The target is an ATPase.

Target sequence: MKNTDAPIVVEEIYMTTLENVWKAITELDQMKKWFFEQIKSFEAKEGFETQFVVEIENRKFTHLWKIEEVIPNQKIKYNWRYKEYEGDSFVTFELFENESNVKLRLITEIIHSFQSNVPEFTRESCVGGWEYFVKSSLKEYLMPEK

Starting minibinder sequence: MSAREFVYKVYGFLYAALNQARKSPKLRRLYRRIRRLFRRMRASGDWSEENIEELKRLMEEFREEARRELREERRR

In silico complex, binder last:
Amino acid sequence: MKNTDAPIVVEEIYMTTLENVWKAITELDQMKKWFFEQIKSFEAKEGFETQFVVEIENRKFTHLWKIEEVIPNQKIKYNWRYKEYEGDSFVTFELFENESNVKLRLITEIIHSFQSNVPEFTRESCVGGWEYFVKSSLKEYLMPEK
Amino acid sequence: MSAREFVYKVYGFLYAALNQARKSPKLRRLYRRIRRLFRRMRASGDWSEENIEELKRLMEEFREEARRELREERRR
Repeated sequence: MKNTDAPIVVEEIYMTTLENVWKAITELDQMKKWFFEQIKSFEAKEGFETQFVVEIENRKFTHLWKIEEVIPNQKIKYNWRYKEYEGDSFVTFELFENESNVKLRLITEIIHSFQSNVPEFTRESCVGGWEYFVKSSLKEYLMPEK
Repeated sequence: MSAREFVYKVYGFLYAALNQARKSPKLRRLYRRIRRLFRRMRASGDWSEENIEELKRLMEEFREEARRELREERRR
């Protein structure tokens, strides 16, 4: 992913409340269920920093997160980097409430180009990963019980 | 979508779905089967329609099984 690329945008609609979606994306215990179980700590608070490791096929991806902006029930923005690799980005979740549902918009903005010989850092891989998280994992996690 | 786009979307799926794969023996088996088939297709360069459709089928089966596990997790 290059810093000249257009932002990645993934959207989905959830048949639930704004509060339920906000808690799911900002509470550590919930995030560990649908997002990354490896997250060690999290607070939706500007300036909060955390790191955790994902390992795929003996390749290590140490996520370095810093929370850049929080508007409760509306917006959370991360600075998102990896310890082992070049690249810098912002990742933003935005929430839009309608009468009976909530739209989530995921935006990834590339600040500095990511390392080019890592297949997970291609635009298509990043889109595929966010599509799984937003359209499958989080959607199924939030689906009403009955 | 192009074959290249699909290949890289599978990388993204395997990265994002890793957490769910650890939640049950069935999910772990599905994940490993997807990964194994994908590795073979990459090593051979064989992107036949049959292989692509089998990958898509396995990924859908994974999503369906993971739905059950995610709902159980929410209750806890």

Every structure and every effect on binding described here was computed, not measured.

## Round 1: Arg71→Met

Binder Arg71, on helix 3, formed a salt bridge with target Glu140 and lay against Met143. The Arg71→Met variant was predicted to bind worse and was dropped. Methionine only grazed target Pro144 and Glu145, and nearby binder Leu70 and Glu73 lost packing. Removing the charge probably loosened this end of the helix.

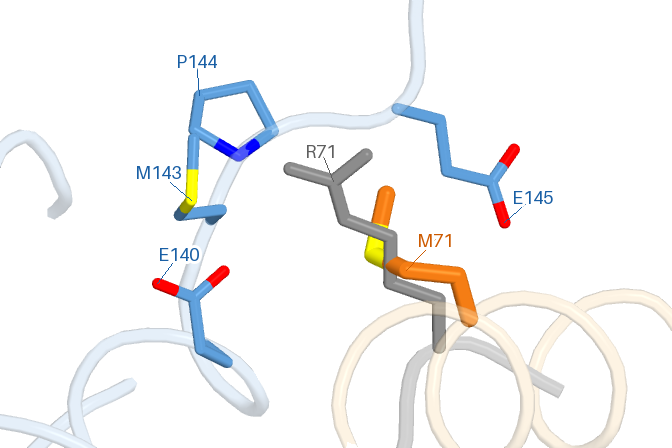
Arg71→Met, with the old side chain in gray, the new one in orange, and target Glu140, Met143, Pro144 and Glu145 in blue. Here and below, any dashes link polar atoms that lie close in one sampled model; the description keeps to bonds found in a majority of the models.

## Round 2: Tyr8→Ser

On helix 1, binder Tyr8 covered target Pro119, Thr122, Glu124 and Ser125. With Tyr8→Ser, the binder was predicted to bind less tightly. Serine hydrogen-bonded to Thr122 and still touched Glu124, but so small a side chain apparently gave up more packing than the new bond repaid.

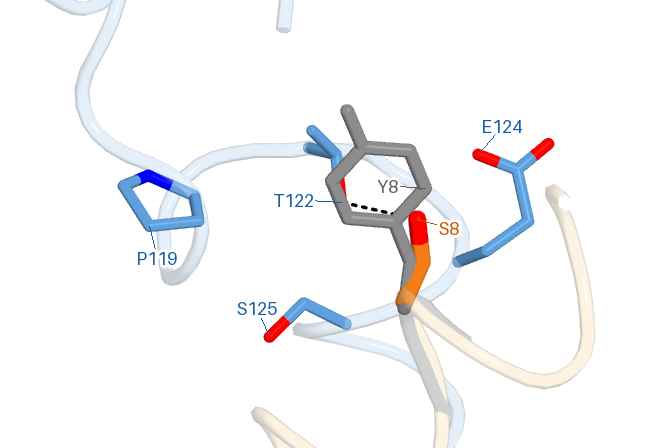
Tyr8→Ser beside target Pro119, Thr122, Glu124 and Ser125.

## Round 3: Leu70→Gln/Arg71→His/Glu73→Asp

Binder Leu70 rested on target Trp34, Ser137 and Tyr141, while binder Arg71 paired with target Glu140 and binder Glu73 touched target Lys33. Together, the mutations sharply lowered predicted affinity. None of the new residues held a steady contact, and the binder shifted. Helix 3 had likely lost an anchor, though no single mutation could be blamed.

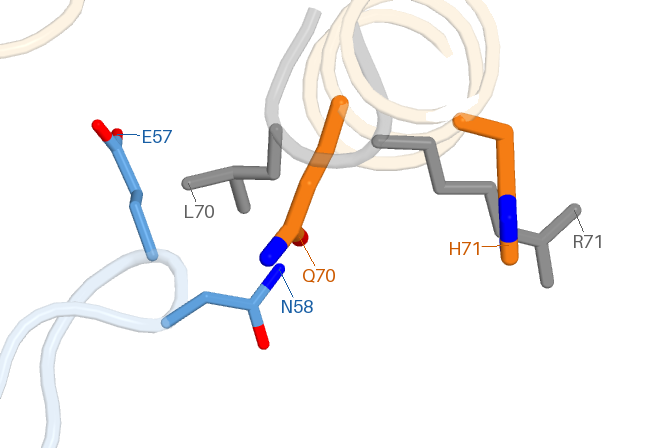
Leu70→Gln and Arg71→His, with the old binder laid onto the new pose and target Glu57 and Asn58 drawn.

## Round 4: Arg74→Gln

Binder Arg74 hydrogen-bonded to the target backbone at Tyr141, Leu142 and Met143, where a helix ends. Following Arg74→Gln, the modelled complex was much less stable. Glutamine reached only Tyr141, and binder Leu70 and Glu73 lost packing. Arginine's length and positive charge probably suit the exposed carbonyls at this helix end.

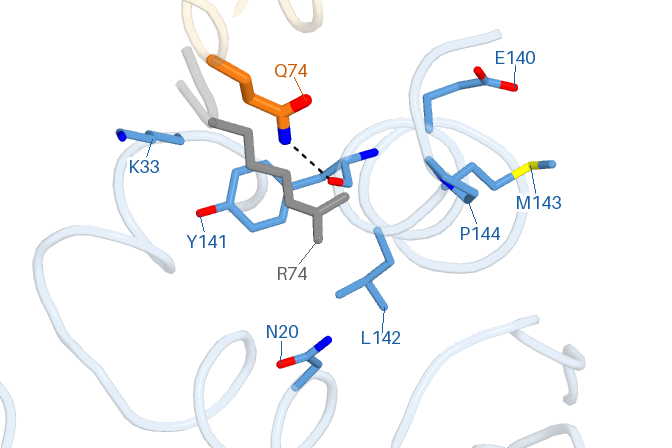
Arg74→Gln near target Lys33 and the stretch from Glu140 to Pro144.

## Round 5: Arg22→Lys

Binder Arg22, on helix 1, formed a salt bridge with target Glu37. Arg22→Lys made essentially no difference to predicted binding and was not adopted. Lysine kept the salt bridge, suggesting that either positive side chain could serve this acidic loop residue.

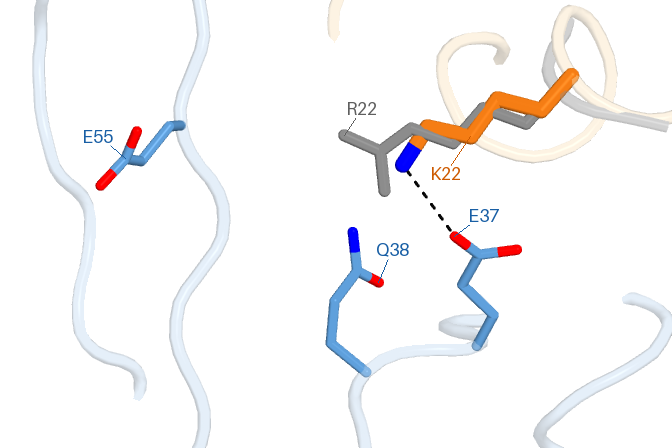
Arg22→Lys with target Glu37, Gln38 and Glu55.

## Round 6: Tyr8→Leu

Binder Tyr8, lying across target Pro119, Thr122, Glu124 and Ser125, was next changed to leucine. Predicted association was on par with the working design, which remained the starting sequence. Leucine kept the packing against Thr122 and Glu124. Set beside the serine result, this suggested that a medium-sized side chain sufficed and the ring was dispensable.

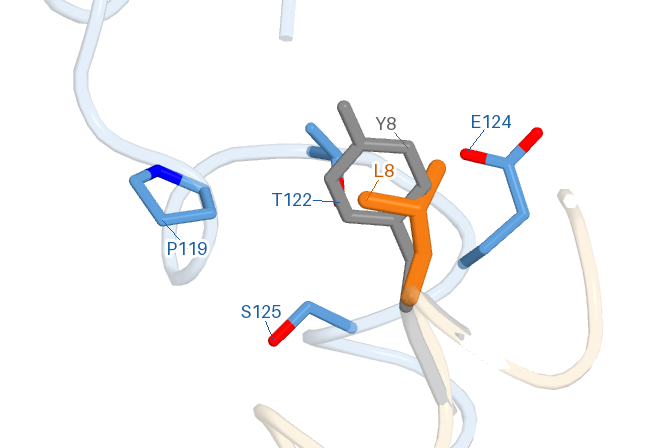
Tyr8→Leu beside target Pro119, Thr122, Glu124 and Ser125.

## Round 7: Tyr31→Leu

Binder Tyr31, on helix 2, only brushed target Ile56. The Tyr31→Leu variant was predicted to bind far worse and was dropped. Leucine made no lasting target contact, and binder Lys23, Leu70 and Arg74 lost interactions elsewhere. The local contacts did not explain so large an effect; the tyrosine may have helped position the binder's helices.

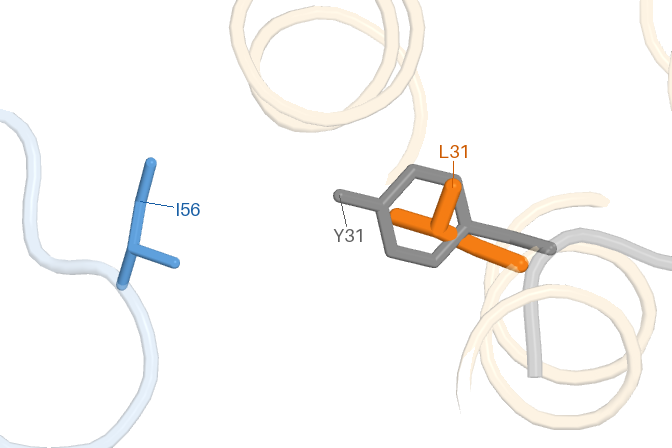
Tyr31→Leu near target Ile56.

## Round 8: Lys9→Tyr

Binder Lys9, on helix 1, lay against target Gly128 and formed a salt bridge with Glu131. With Lys9→Tyr, the binder was predicted to bind more tightly, and this became the working design. Tyrosine spread over target Val127, Gly128 and Glu131 and hydrogen-bonded to the glutamate. Glycine leaves a flat patch on a helix, which the ring probably covered better while its hydroxyl preserved a polar link.

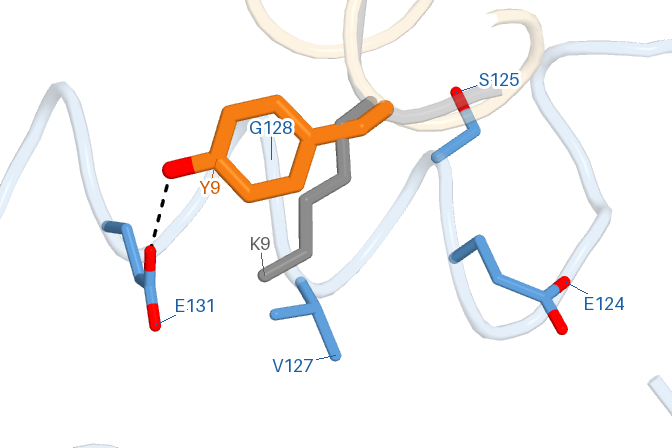
Lys9→Tyr with target Glu124, Ser125, Val127, Gly128 and Glu131.

## Round 9: Tyr15→Phe

Binder Tyr15 sat among target Phe36, Val54, Ile56, Phe61, His63 and Glu120, hydrogen-bonding to His63. Tyr15→Phe left predicted affinity about unchanged, so tyrosine stayed. Phenylalanine lost the hydrogen bond and the Glu120 contact but kept the rest. The ring therefore seemed to matter more than the hydroxyl in this largely hydrophobic pocket.

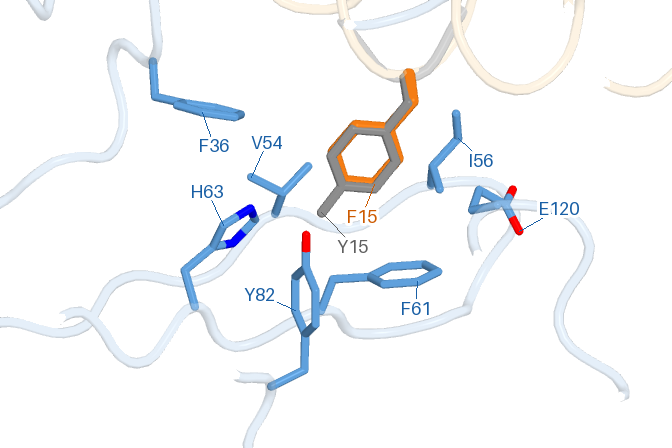
Tyr15→Phe among target Phe36, Val54, Ile56, Phe61 and His63.

## Round 10: Asn19→Ser/Arg22→Lys/Leu70→Phe

Binder Asn19 and Arg22 both met target Glu37, and binder Leu70 touched target Trp34, Ser137 and Glu140. Following these mutations, the modelled complex was more stable, and all three entered the working design. Ser19 hydrogen-bonded to target Gln38 and the Glu37 backbone, Lys22 kept the salt bridge, and Phe70 added target Tyr141 to leucine's contacts. Since Arg22→Lys alone had been neutral, the serine's bonds or the larger ring were likelier sources of the gain, but neither was tested alone.

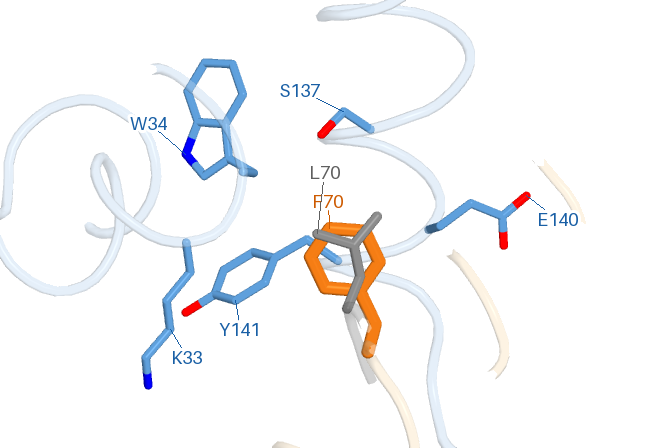
Leu70→Phe with target Lys33, Trp34, Ser137, Glu140 and Tyr141.

## Round 11: Gly12→Asn

Binder Gly12 came close enough to target Ser125 to hydrogen-bond through its own backbone. Gly12→Asn made predicted binding much weaker. Asparagine bonded to the Ser125 backbone and pressed on target Gly129, while binder Tyr9 lost its Val127 contact and its hydrogen bond to Glu131. The added side chain probably crowded the closely fitting helices.

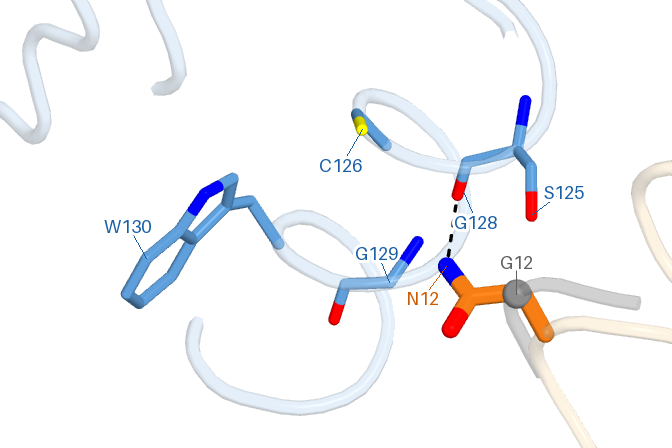
Gly12→Asn facing target Ser125, Gly128 and Gly129.

## Round 12: Tyr8→Leu/Tyr15→Leu/Gln20→Ala

Binder Tyr8 covered the patch around target Thr122, and Tyr15 filled the hydrophobic pocket. Binder Gln20 linked the target's Lys33 backbone and Tyr132. For the triple mutant, predicted association was disfavored relative to the working design. Leu8 kept tyrosine's contacts, but Leu15 no longer reached target Phe36, Val54 or His63, and Ala20 only skimmed Tyr132. Because Tyr8→Leu had been neutral earlier, the cost probably lay at position 15, position 20 or both.

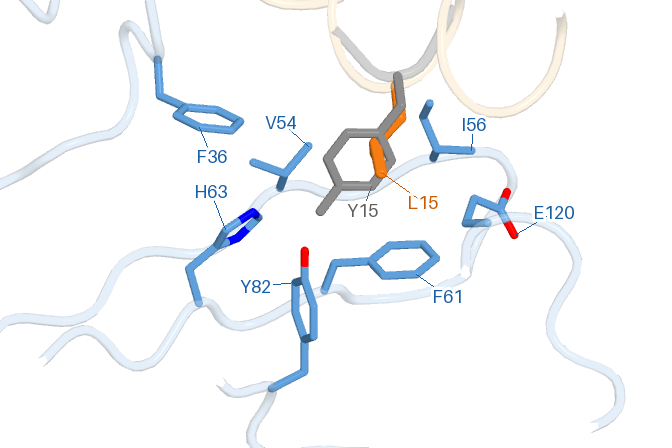
Tyr15→Leu among target Phe36, Val54, Ile56, Phe61, His63 and Glu120.

## Round 13: Tyr9→Leu/Ala17→Met/Ser19→Met

On binder helix 1, Tyr9 covered target Val127, Gly128 and Glu131, Ala17 touched target Tyr132, and Ser19 bonded to target Glu37 and Gln38. The variant was predicted to bind far worse and was dropped. Leu9 scarcely reached the target, Met17 stayed on Tyr132, and Met19 lay along target Lys33 to Glu37 without serine's hydrogen bonds. Binder Gly12 and Gln20 also lost their bonds, suggesting that the helix sat less well despite the new packing.

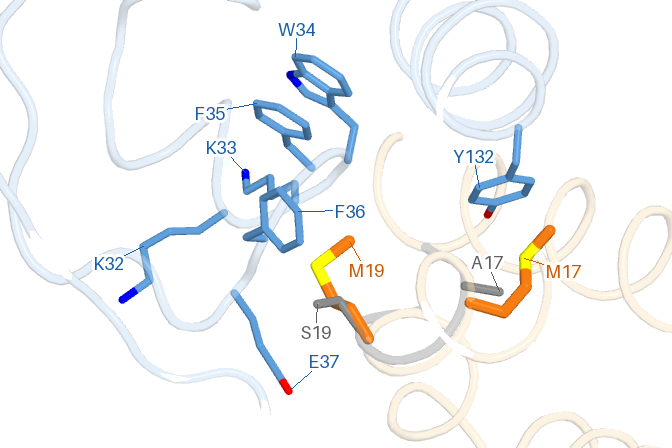
Ser19→Met and Ala17→Met with target Lys32 through Glu37 and Tyr132.

## Round 14: Leu14→Val/Ala16→Ile/Ser19→Arg

Binder Leu14 grazed target Ile56, Ala16 nestled against target Gly129, Tyr132 and Phe133, and Ser19 bonded to the target's Glu37 loop. With all three mutated, the binder was expected to bind far less tightly. It could not be placed reliably on the target, so its new contacts were unknown. Crowding at the formerly small positions 16 and 19 was a plausible but unconfirmed cause.

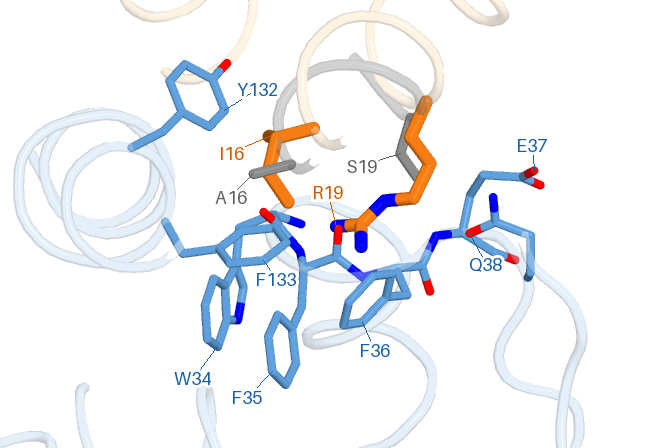
Ser19→Arg and Ala16→Ile laid onto the earlier design's pose, with target Trp34 through Gln38, Tyr132 and Phe133.

## Round 15: Tyr9→His/Phe13→Arg/Arg67→Leu

Binder Tyr9 spanned target Val127, Gly128 and Glu131, Phe13 leaned on target Tyr132, and Arg67 paired with target Glu140. The combination greatly lowered predicted affinity. His9 retained only Gly128, Arg13 lay against Gly128 and Tyr132, and Leu67 touched Glu140 without a salt bridge. Binder Gln20 and Arg63 also let go of Tyr132. Poorer coverage of this target helix likely contributed, though the mutations' effects could not be separated.

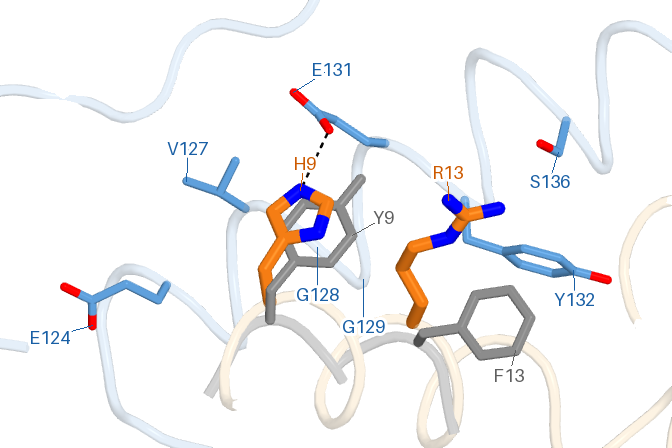
Tyr9→His and Phe13→Arg with target Val127, Gly128, Glu131 and Tyr132.

## Round 16: Glu5→Asn/Tyr15→Ile/Arg74→His

Binder Glu5 sat near the like charge of target Glu124, Tyr15 occupied the pocket, and Arg74 bonded to the target backbone at Tyr141 and Met143. Following the mutations, the modelled complex was far less stable. The binder adopted a different pose, with Asn5 making only glancing contacts, Ile15 reaching just target Phe36 and Val54, and His74 disengaged. Weakening both anchors probably outweighed any relief of charge repulsion.

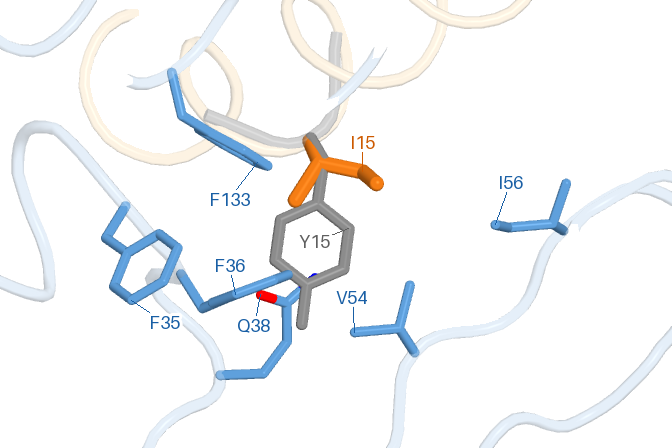
Tyr15→Ile, with the old binder laid onto the new pose, near target Phe35, Phe36, Val54 and Ile56.

## Round 17: Ala17→Leu/Arg39→His/Arg63→Tyr

Binder Ala17 and Arg63 both touched target Tyr132, the arginine also reaching Ser136. On helix 2, binder Arg39 formed a salt bridge with target Glu57. The mutations made predicted binding much weaker. Leu17 and Tyr63 kept the same partners, and His39 replaced the salt bridge with a hydrogen bond. These modest changes did not readily explain the loss; extra bulk beside Tyr132 or the missing charges may have contributed.

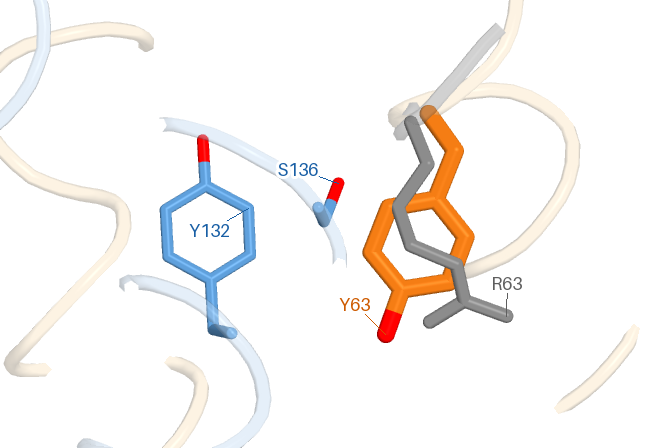
Arg63→Tyr beside target Tyr132 and Ser136.

## Round 18: Tyr8→Asn/Gln20→Ile/Arg67→Gln

Binder Tyr8 touched target Pro119, Thr122 and Glu124, Gln20 linked target Lys33 and Tyr132, and Arg67 paired with target Glu140. For this variant, predicted association was on par with the working design, which was retained. Asn8 touched Thr122 and made a backbone hydrogen bond to target Ser125, Ile20 packed against target Trp34 and Tyr132, and Gln67 hydrogen-bonded to Glu140. Each position seemed to find a substitute interaction, although gains and losses could also have cancelled.

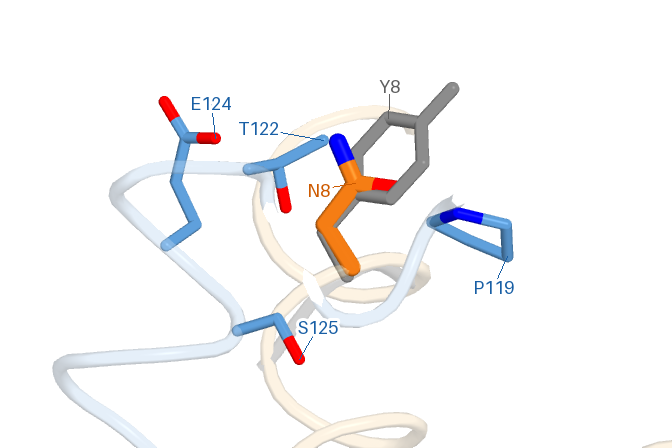
Tyr8→Asn beside target Pro119, Thr122, Glu124 and Ser125.

## Round 19: Phe13→Thr/Leu14→Tyr/Ala17→Tyr

Binder Phe13 and Ala17 both rested on target Tyr132, while binder Leu14 lightly touched target Ile56. The variant was predicted to bind far worse and was dropped. Thr13 bonded to the target's Gly128 backbone, both it and Tyr17 touched Tyr132, and Tyr14 found no steady partner. Binder Arg63 lost its hold on target Tyr132 and Ser136, possibly displaced by the large ring at position 17.

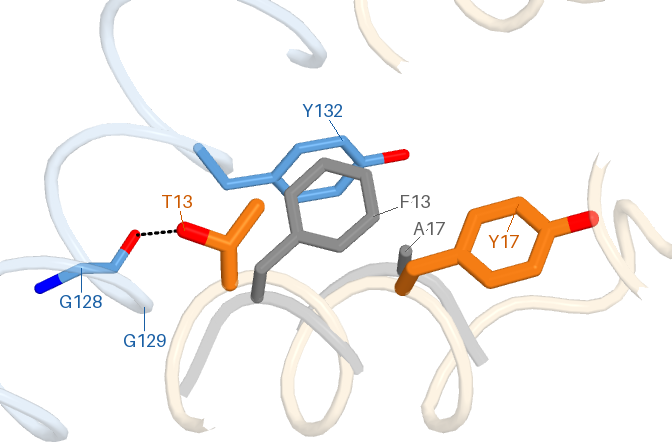
Phe13→Thr and Ala17→Tyr with target Gly128, Gly129 and Tyr132.

## The resulting design

The best design came from round 10 and carried Lys9→Tyr/Asn19→Ser/Arg22→Lys/Leu70→Phe. It was predicted to bind far better than the starting design, with a confidently modelled interface.

Final sequence: MSAREFVYYVYGFLYAALSQAKKSPKLRRLYRRIRRLFRRMRASGDWSEENIEELKRLMEEFREEARREFREERRR

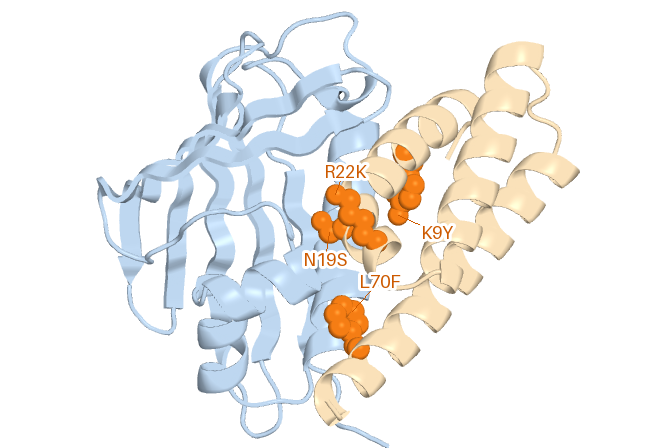
The whole final complex, with the target in pale blue, the binder in pale orange and the side chains that differ from the start as orange spheres.

## What the predictions favor

Binder helix 1 carries much of the interface, and the predictions favor aromatic rings interspersed with small residues. Tyrosine at position 9 covers target Gly128 and bonds to Glu131, while tyrosine or phenylalanine at 15 fills the pocket around target Phe36 and Phe61. Glycine is favored at 12. Alanine at 16 and 17, serine at 19 and phenylalanine at 13 also look worth keeping, though that evidence comes only from combined mutations.

On helix 3, the predictions favor a hydrophobic residue at 70, phenylalanine in the best design, against target Trp34 and Tyr141. They also favor arginine at 74, reaching the backbone around target Tyr141. Arginine outperformed methionine at 71, although its salt bridge was absent from the final interface. Binder Tyr31 is worth retaining despite its slight target contact.

There is more freedom at position 8, where leucine was tolerated but serine was not, and at 22, where either lysine or arginine pairs with target Glu37. Ile20 and Gln67 were tolerated together with Asn8. The main things to avoid are added bulk where helix 1 lies close against the target, aliphatic replacements for the rings at 9 and 15, and removal of the arginines at 71 and 74.